Residue replacements in a minibinder directed at a bacterial L,D-transpeptidase domain

The binder covered a surface of strands and neighbouring loops on a bacterial L,D-transpeptidase catalytic domain-containing protein, where a largely nonpolar patch lay among arginine side chains. All structures and outcomes described here were predicted computationally, and none was measured.

Target sequence: MPTRRSVPPLLAGAILLAAQALPAGPALARELVEAPLPYRPGTIVIRTGERRLYFVQAPGLAIRYSVAVGKAGKQWRGVKYVEELQVDPAWSPPASVKRDMPSLPDVIPGGSPRNPMGARVIGLGPGGEYAIHGTNRPGTIGSAASYGCFRMHNHDVVDLYARVRLGTPVIVMP

Starting binder, 66 residues: MFDEIFEEVLKNREVSSPEEAAEQYQIYKKILKKNGASKEDIKFLRQIVEHVYREANGKKILRLKD

Here is the predicted structure of the unmutated complex.
């Protein structure tokens, strides 16, 4: 009995590996995709189950970004609007963070590698508690790691920031 | 769970008065409640009805009553 009956050829394995490598890298920052219907151009749609953010660019067309989302128990659903836009924001740790890490300064300057907001903040309202922002921890992008804000690679949030304005609708769903 | 209803609301850009928006909200709220919807489902329904009205009617803000 030939030994090839039980083992697939190396060429078949190599073809499968090459096919997986060609279509997409695992850390694609942004991608032009078919828009999720039924949203109008200028709308942000965040699918927390996918860990993706869509900016609807035109009818039928969106830019898709990877995001970190809230960890279990911290994810939420709703409609918000962009209320605040900041470039290289300073960050003031909230009281709960300072209680856990009392040596943190009251303010971390914008542009600092210690600043968890990264390059941009797109603040969401009403409520003021959530934002889309950059990060100093890019390894968390694509995971469920936050307390409810949405983290993006800094180059992605810079790109998105140029497309949004005050009042841009943000629809968050699983 | 109620994604088809939410998508139908999001598609409806022909609601031109607060009274029509309120009627649509109450109809879908009743359907959701009969089918076991949570308070969070009902809150989301209200938000998307208000959003669609705002987009369809020159950014006029609507506040729906429960």
């Amino acid at each position: 009995m030939p030994t090839r009956r039980s083992v697939p050829p190396l060429l078949a394995g190599a073809i499968l590996l090459a096919a997986q490598a060609l279509p997409a890298g695992p850390a694609l920052a942004r991608e032009l995709v078919e828009a999720p219907l039924p949203y109008r151009p200028g709308t942000i749609v965040i699918r927390t189950g996918e860990r993706r953010l869509y900016f609807v660019q035109a009818p039928g067309l969106a830019i898709r970004y990877s995001v970190a989302v809230g960890k279990a128990g911290k994810q939420w659903r709703g409609v918000k609007y962009v209320e605040e836009l900041q470039v290289d924001p300073a960050w003031s740790p909230p009281a709960s963070v300072k209680r856990d890490m009392p040596s943190l300064p009251d303010v971390i300057p914008g542009g600092s590698p210690r600043n968890p907001m990264g390059a941009r903040v797109i603040g969401l309202g009403p409520g003021g508690e959530y934002a889309i922002h950059g990060t100093n921890r890019p390894g968390t992008i694509g995971s469920a790691a936050s307390y409810g804000c949405f983290r993006m690679h800094n180059h992605d949030v810079v790109d998105l920031y140029a497309r949004v304005r005050l009042g841009t609708p943000v629809i968050v769903m699983p | 769970m109620f994604d088809e209803i939410f998508e139908e609301v999001l598609k409806n850009r022909e609601v031109s008065s607060p009274e029509e928006a309120a009627e649509q909200y109450q109809i879908y709220k009743k359907i959701l409640k009969k089918n076991g919807a949570s308070k969070e489902d009902i809150k989301f329904l209200r938000q998307i009805v208000e959003h669609v009205y705002r987009e369809a009617n020159g950014k006029k803000i609507l506040r729906l009553k429960d």

From the binder's first helix, Leu10 rested on target Pro38 and Tyr39 and Lys11 on Pro38, while Arg13 in the following loop hydrogen-bonded to the Pro38 backbone. From its third helix, Asp41 paired with target Arg77, and Phe44 lay against target Arg77, Gly78, Ile171 and Met173. Further along, binder Gln47, His51 and Arg54 together covered target Gly78, Val79, Tyr81 and Pro169. Each mutant was made from and compared with the parent, meaning the best design up to that point, and its replacements were carried forward only if it became the parent itself.

The first mutant, Q47E, changed a glutamine that touched target Gly78 and Val79 and hydrogen-bonded to the Val79 backbone. It was a better predicted binder and became the parent. Glu47 kept both the hydrogen bond and the packing with Val79, and its negative charge may have suited the arginine-bearing surface.

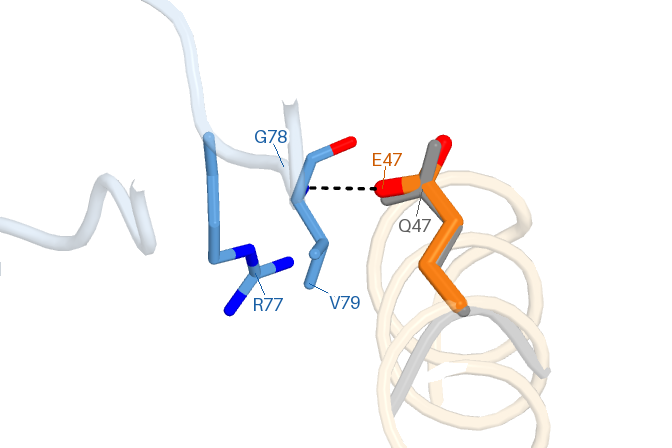
Q47E, with the old side chain in gray, the new one in orange and target Arg77, Gly78 and Val79 in blue. In every panel, a dashed line is a polar contact in that particular model; the text counts only contacts that most of the models share.

F6L/E47K replaced a first-helix phenylalanine that grazed target Arg77 and the glutamate bonded to target Val79. The pair was predicted to be very harmful, and the binder could not be placed reliably. Charge reversal at position 47 was a plausible cause, though not separable from the loss of the ring.

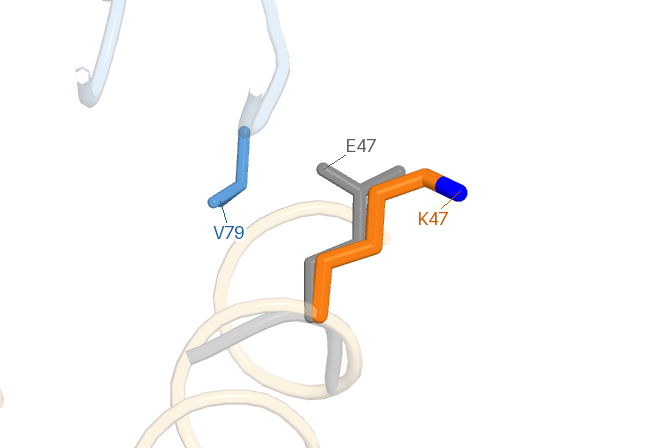
E47K, shown with target Val79.

K11R/D41M/E47A/E55D altered residues that, respectively, touched target Pro38, paired with Arg77, bonded to Val79 and made a backbone hydrogen bond with Arg40. This mutant was a far poorer predicted binder, with no dependable docking arrangement. Removing a salt bridge and a hydrogen-bonding side chain together may have unseated the third helix.

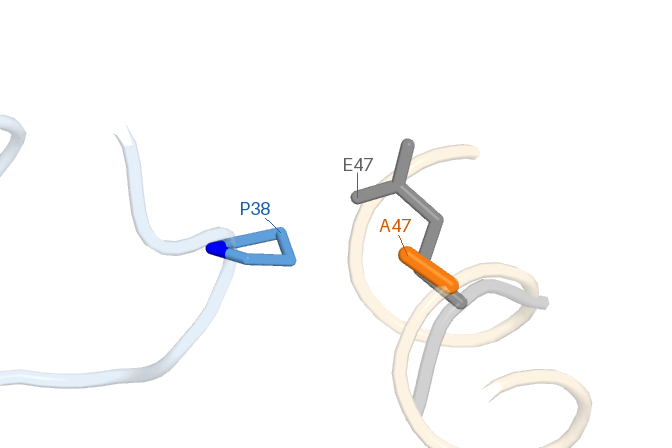
E47A, shown with target Pro38.

E40D shortened a third-helix glutamate that made only glancing contact with target Arg77. The replacement was predicted to be helpful and was retained. Asp40 formed a salt bridge with that arginine, suggesting that the shorter side chain held the same charge in a better position.

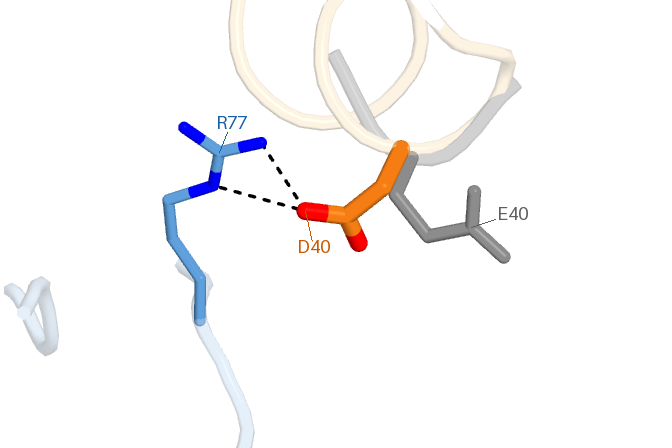
E40D beside target Arg77.

E7L put leucine in place of a first-helix glutamate lying against target Leu37. The result was a poorer predicted binder. Leu7 touched target Pro38 instead, and binder Arg13 regained its hydrogen bond to the Pro38 backbone, so the contacts did not explain the decline.

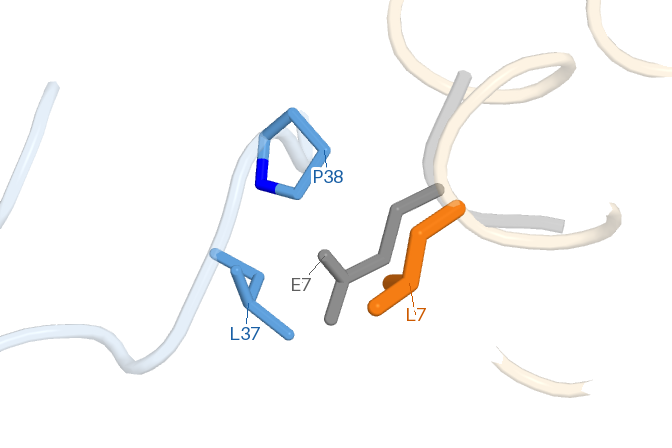
E7L with target Leu37 and Pro38.

In L10Y/D40W/F44D/E55Y, the leucine had touched target Tyr39, the aspartate Arg77, the phenylalanine Arg77, Gly78 and Ile171, and the glutamate Arg40. The combination was predicted to be severely harmful and left the binding mode uncertain. A carboxylate facing the nonpolar patch and the loss of a salt bridge were both likely liabilities, but neither was isolated.

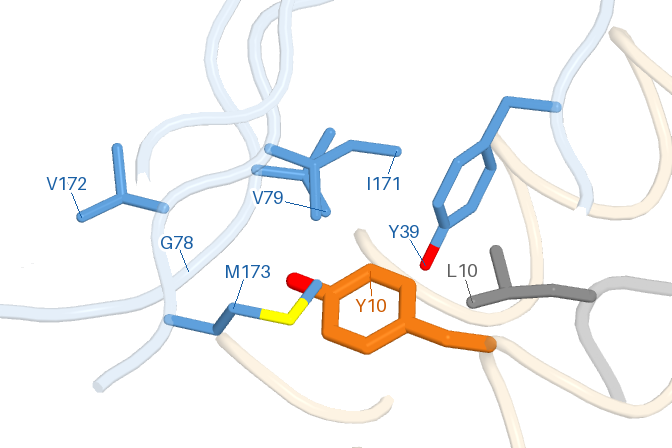
L10Y with target Tyr39, Gly78, Val79, Ile171, Val172 and Met173.

E47L exchanged the glutamate bonded to the target Val79 backbone for a nonpolar residue. The mutant was a much poorer predicted binder. Leu47 lay against target Gly78 and Val79 but lost the hydrogen bond, implying that hydrophobic contact could not substitute for a polar partner to this stretch of backbone.

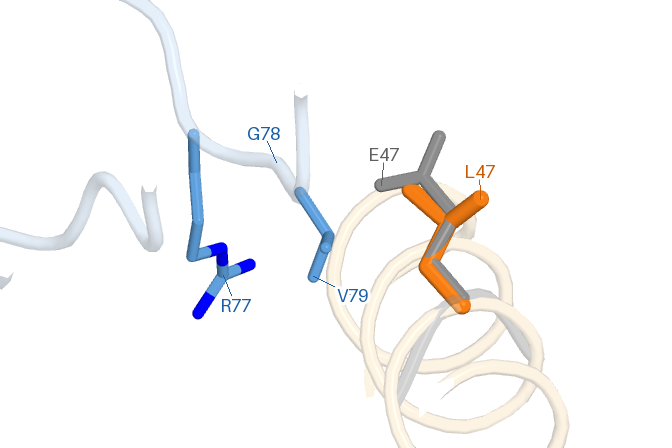
E47L with target Arg77, Gly78 and Val79.

D3E/F6Y changed two first-helix residues, an aspartate with no persistent target contact and the phenylalanine that grazed target Arg77. This better predicted binder became the parent. Glu3 formed a salt bridge with target Arg47, Tyr6 still only brushed Arg77, and binder Ile48 came to rest on target Val79. The longer reach of glutamate offered a likely explanation, although the tyrosine may also have contributed.

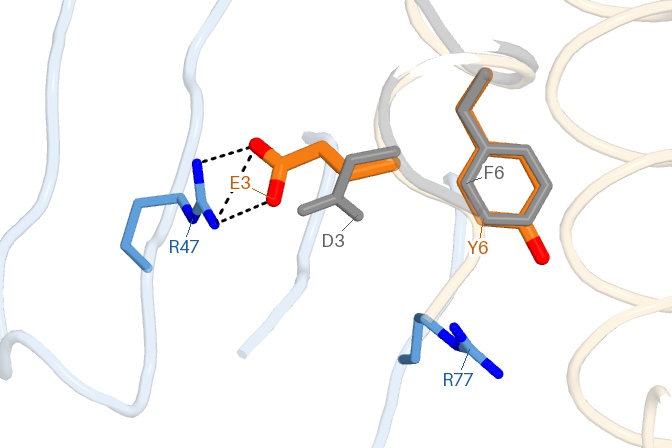
D3E/F6Y with target Arg47 and Arg77.

R13E/E47W replaced the loop arginine, which bonded to target Pro38 and lay against the like-charged target Arg40, along with the glutamate at target Val79. The pair was predicted to be strongly harmful, and no well-defined complex emerged. Any relief of repulsion at position 13 was perhaps outweighed by lost hydrogen bonds and the bulk of tryptophan.

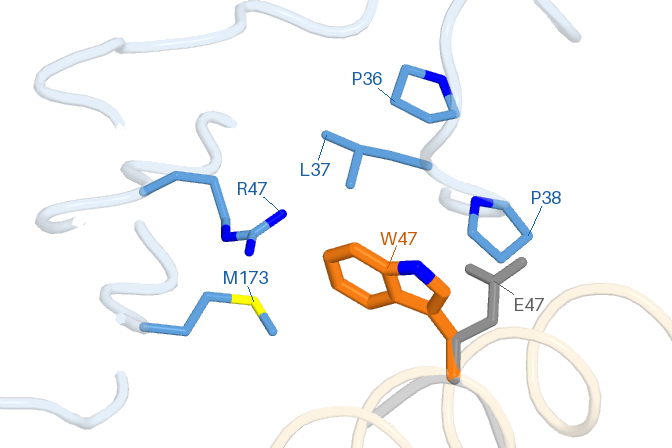
E47W with target Pro36, Leu37, Pro38, Arg47 and Met173.

E20A removed a second-helix glutamate that had no lasting contact with the target. It was predicted to be harmless but offered no advantage, and the parent was kept. Ala20 also stayed off the interface. Elsewhere, binder Asp40 gained a backbone hydrogen bond with target Arg77 and binder Glu55 a salt bridge with target Arg40, without evident benefit.

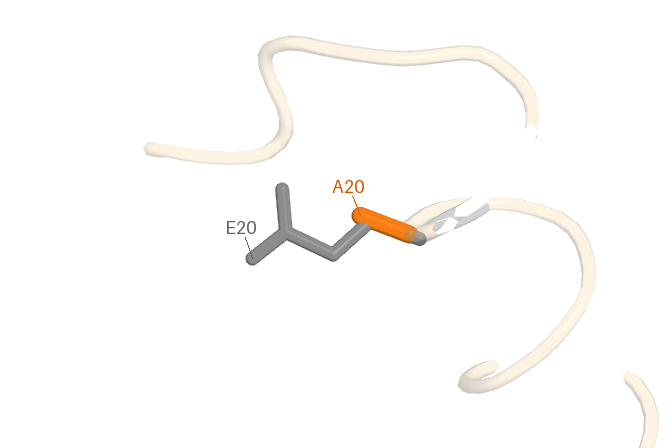
E20A, with no target residue close enough to draw.

D40E lengthened the aspartate that paired with target Arg77. The mutant was a poorer predicted binder. Glu40 scarcely reached the arginine, and a salt bridge gained between binder Glu55 and target Arg40 did not compensate. This mirrored E40D and supported the inference that side-chain length mattered here.

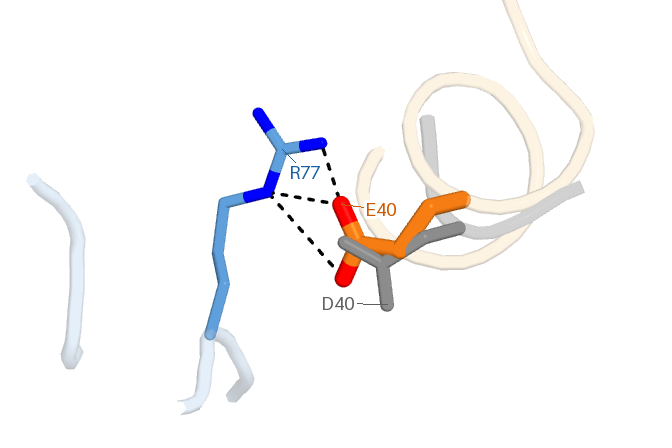
D40E beside target Arg77.

Y6D introduced an acid in place of the tyrosine that brushed target Arg77. It was predicted to be very harmful, leaving the binder without a reliable placement. So slight a contact hardly explained the loss. The ring may have supported the binder's own fold, and aspartate is also a weak helix former.

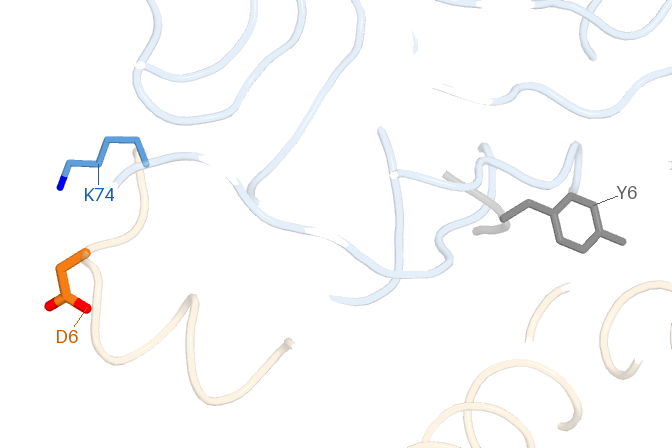
Y6D, shown with target Lys74.

E7L/K59G replaced a glutamate that now lay on target Pro38 and a loop lysine with no regular target contact. The mutant was a better predicted binder, and both replacements were carried forward. Leu7 rested on Pro38, a reasonable nonpolar match, while Gly59 remained off the interface. Because E7L alone had been unfavourable in an earlier parent, the gain may have depended on glycine easing the loop conformation or on the intervening D3E/F6Y.

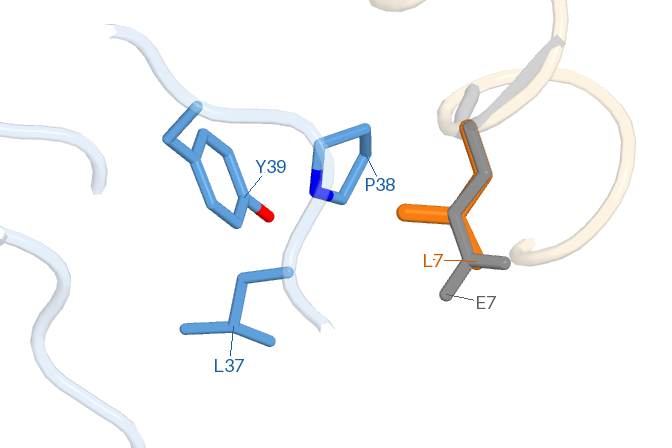
E7L with target Leu37, Pro38 and Tyr39.

D40N/D41N converted both aspartates paired with target Arg77 into amides. The change was predicted to be harmful. Asn40 made no sustained contact and Asn41 only skimmed the arginine. Since asparagine is close to aspartate in size, the result pointed to the value of negative charge at this pair of positions.

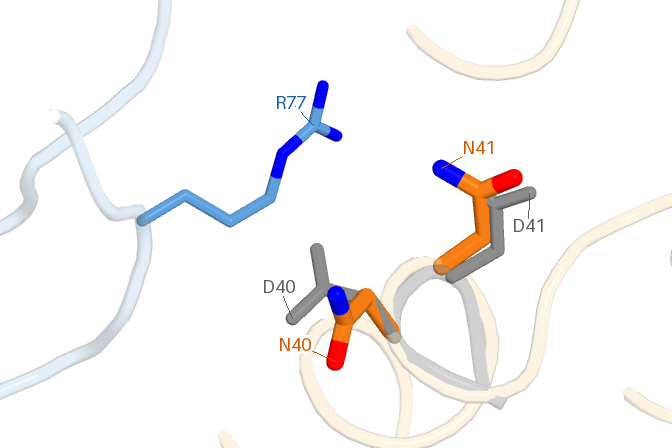
D40N/D41N beside target Arg77.

E20A was then made in the newer parent, where Glu20 still had no consistent target partner. The mutant was neither a better nor a poorer predicted binder and was not adopted. Alanine likewise found no partner, as expected for a position outside the interface.

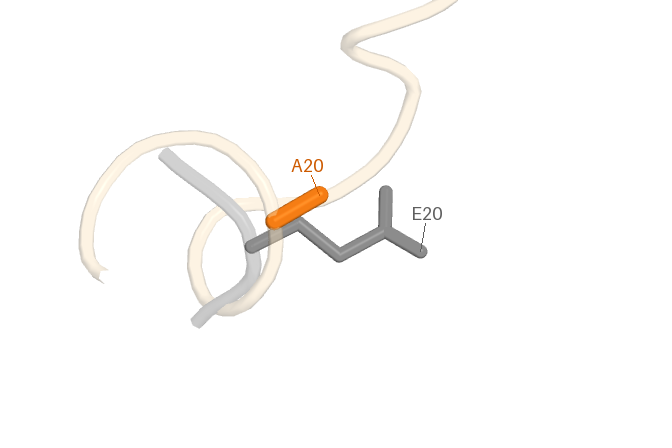
E20A, with no target residue within drawing range.

L7Y/F44Y/E47Q/I48S changed the leucine on target Pro38, the phenylalanine on target Arg77, Gly78, Ile171 and Met173, and two residues on target Val79. It was a far poorer predicted binder whose position on the target was unresolved. Glutamine at 47 had been compatible with docking in the starting design, so added hydroxyl groups at nonpolar contacts may have shared the blame.

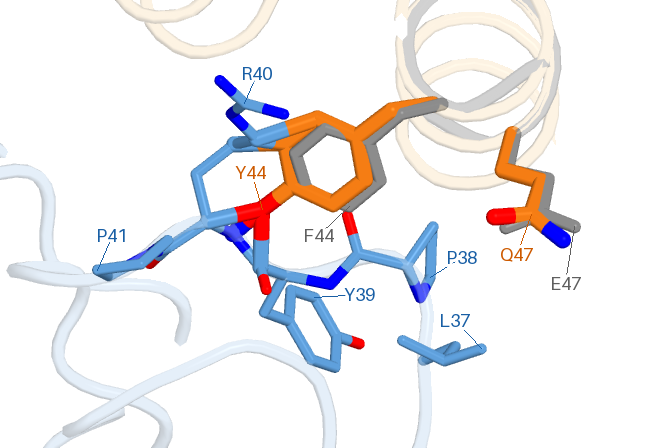
F44Y/E47Q with target Leu37, Pro38, Tyr39, Arg40 and Pro41.

R13L/E47D/R54E/A56G altered the arginine at target Pro38 and Arg40, the glutamate at Val79, the arginine on Tyr81 and an alanine at the fringe of Arg40. The set was predicted to be highly harmful. Asp47 kept the backbone hydrogen bond and Glu54 bonded to target Tyr81, but Leu13 lost contact, binder Phe44 left target Ile171 and binder Ile48 left target Val79. The shorter acid or the helix-weakening glycine might have shifted the third helix.

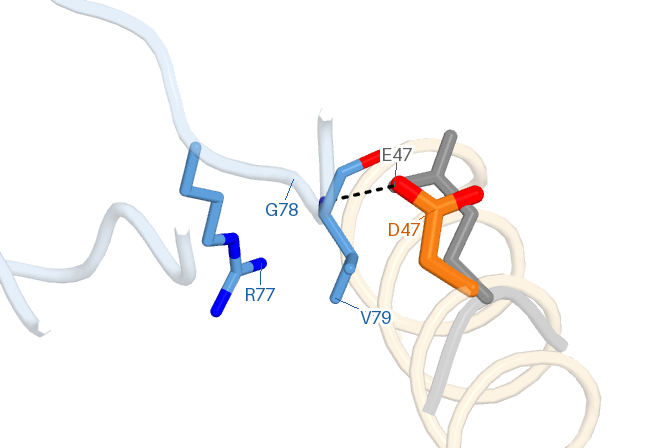
E47D with target Arg77, Gly78 and Val79.

S16K/Q24L/I27K/K33R changed one loop residue and three in the second helix, none in stable contact with the target. The set was predicted to be helpful and gave the new parent. The new side chains also stayed clear of the target, and binder Arg13 ceased to lie against target Arg40. The contacts gave no clear explanation, although an effect on the binder's own fold was possible.

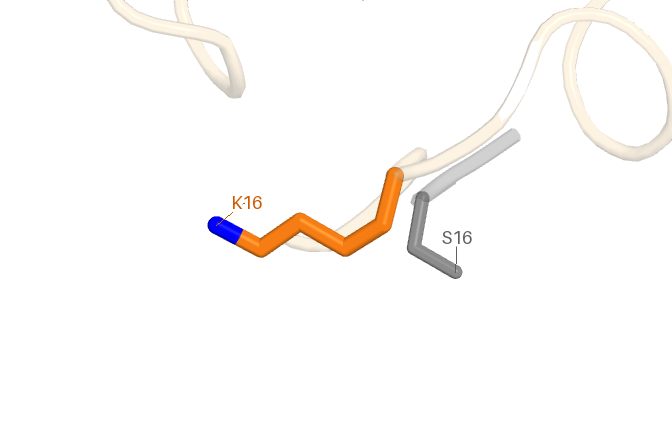
S16K, with no target residue near enough to show.

E3W/E47N replaced the glutamates that paired with target Arg47 and bonded to target Val79. The mutant was a much poorer predicted binder. Trp3 lay on target Met173, Asn47 touched Val79 without the hydrogen bond, and binder Ile48 lost its Val79 contact. The new aromatic packing apparently could not make up for these losses.

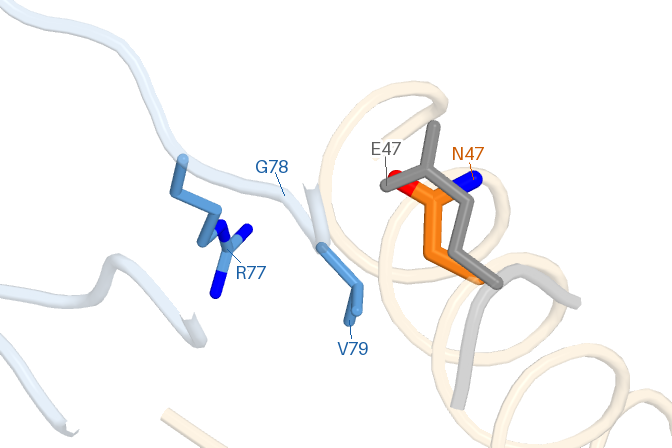
E47N with target Arg77, Gly78 and Val79.

The best design overall carried D3E/F6Y/E7L/S16K/Q24L/I27K/K33R/E40D/Q47E/K59G. It was a far better predicted binder than the starting design, and its interface was modelled with confidence.

Final sequence: MFEEIYLEVLKNREVKSPEEAAELYQKYKKILRKNGASKDDIKFLREIVEHVYREANGGKILRLKD

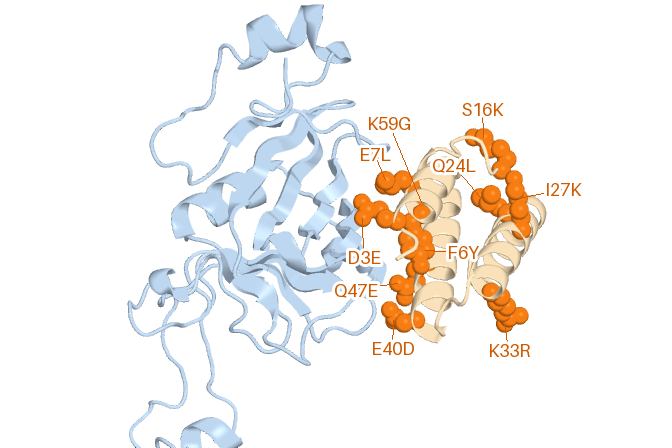
The final complex, with the target in pale blue, the binder in pale orange and side chains that differ from the start as orange spheres.

Taken together, the predictions favoured a binder that met the target's arginines with acids of suitable length. Single replacements gave the clearest support for aspartate over glutamate at binder position 40, which joined Asp41 at target Arg77, and for glutamate over glutamine or leucine at 47, against the target Val79 backbone. Binder Glu3 and Glu55 paired with target Arg47 and Arg40, respectively, although neither was tested alone. The favoured design also placed leucines at 7 and 10 on the target Pro38–Tyr39 loop, phenylalanine at 44 on the patch around Ile171 and Met173, and isoleucine at 48 on Val79. Binder Arg13 bonded to the target Pro38 backbone, and binder His51, which was never varied, joined Arg54 at target Tyr81.

The predictions disfavoured neutralizing the aspartate pair, giving up the hydrogen bond at 47 and exchanging the aromatic residue at 6 for aspartate. With less certainty, because the evidence came from combined replacements, they also argued against basic, bulky or shorter side chains at 47 and more polar ones at 44 and 48.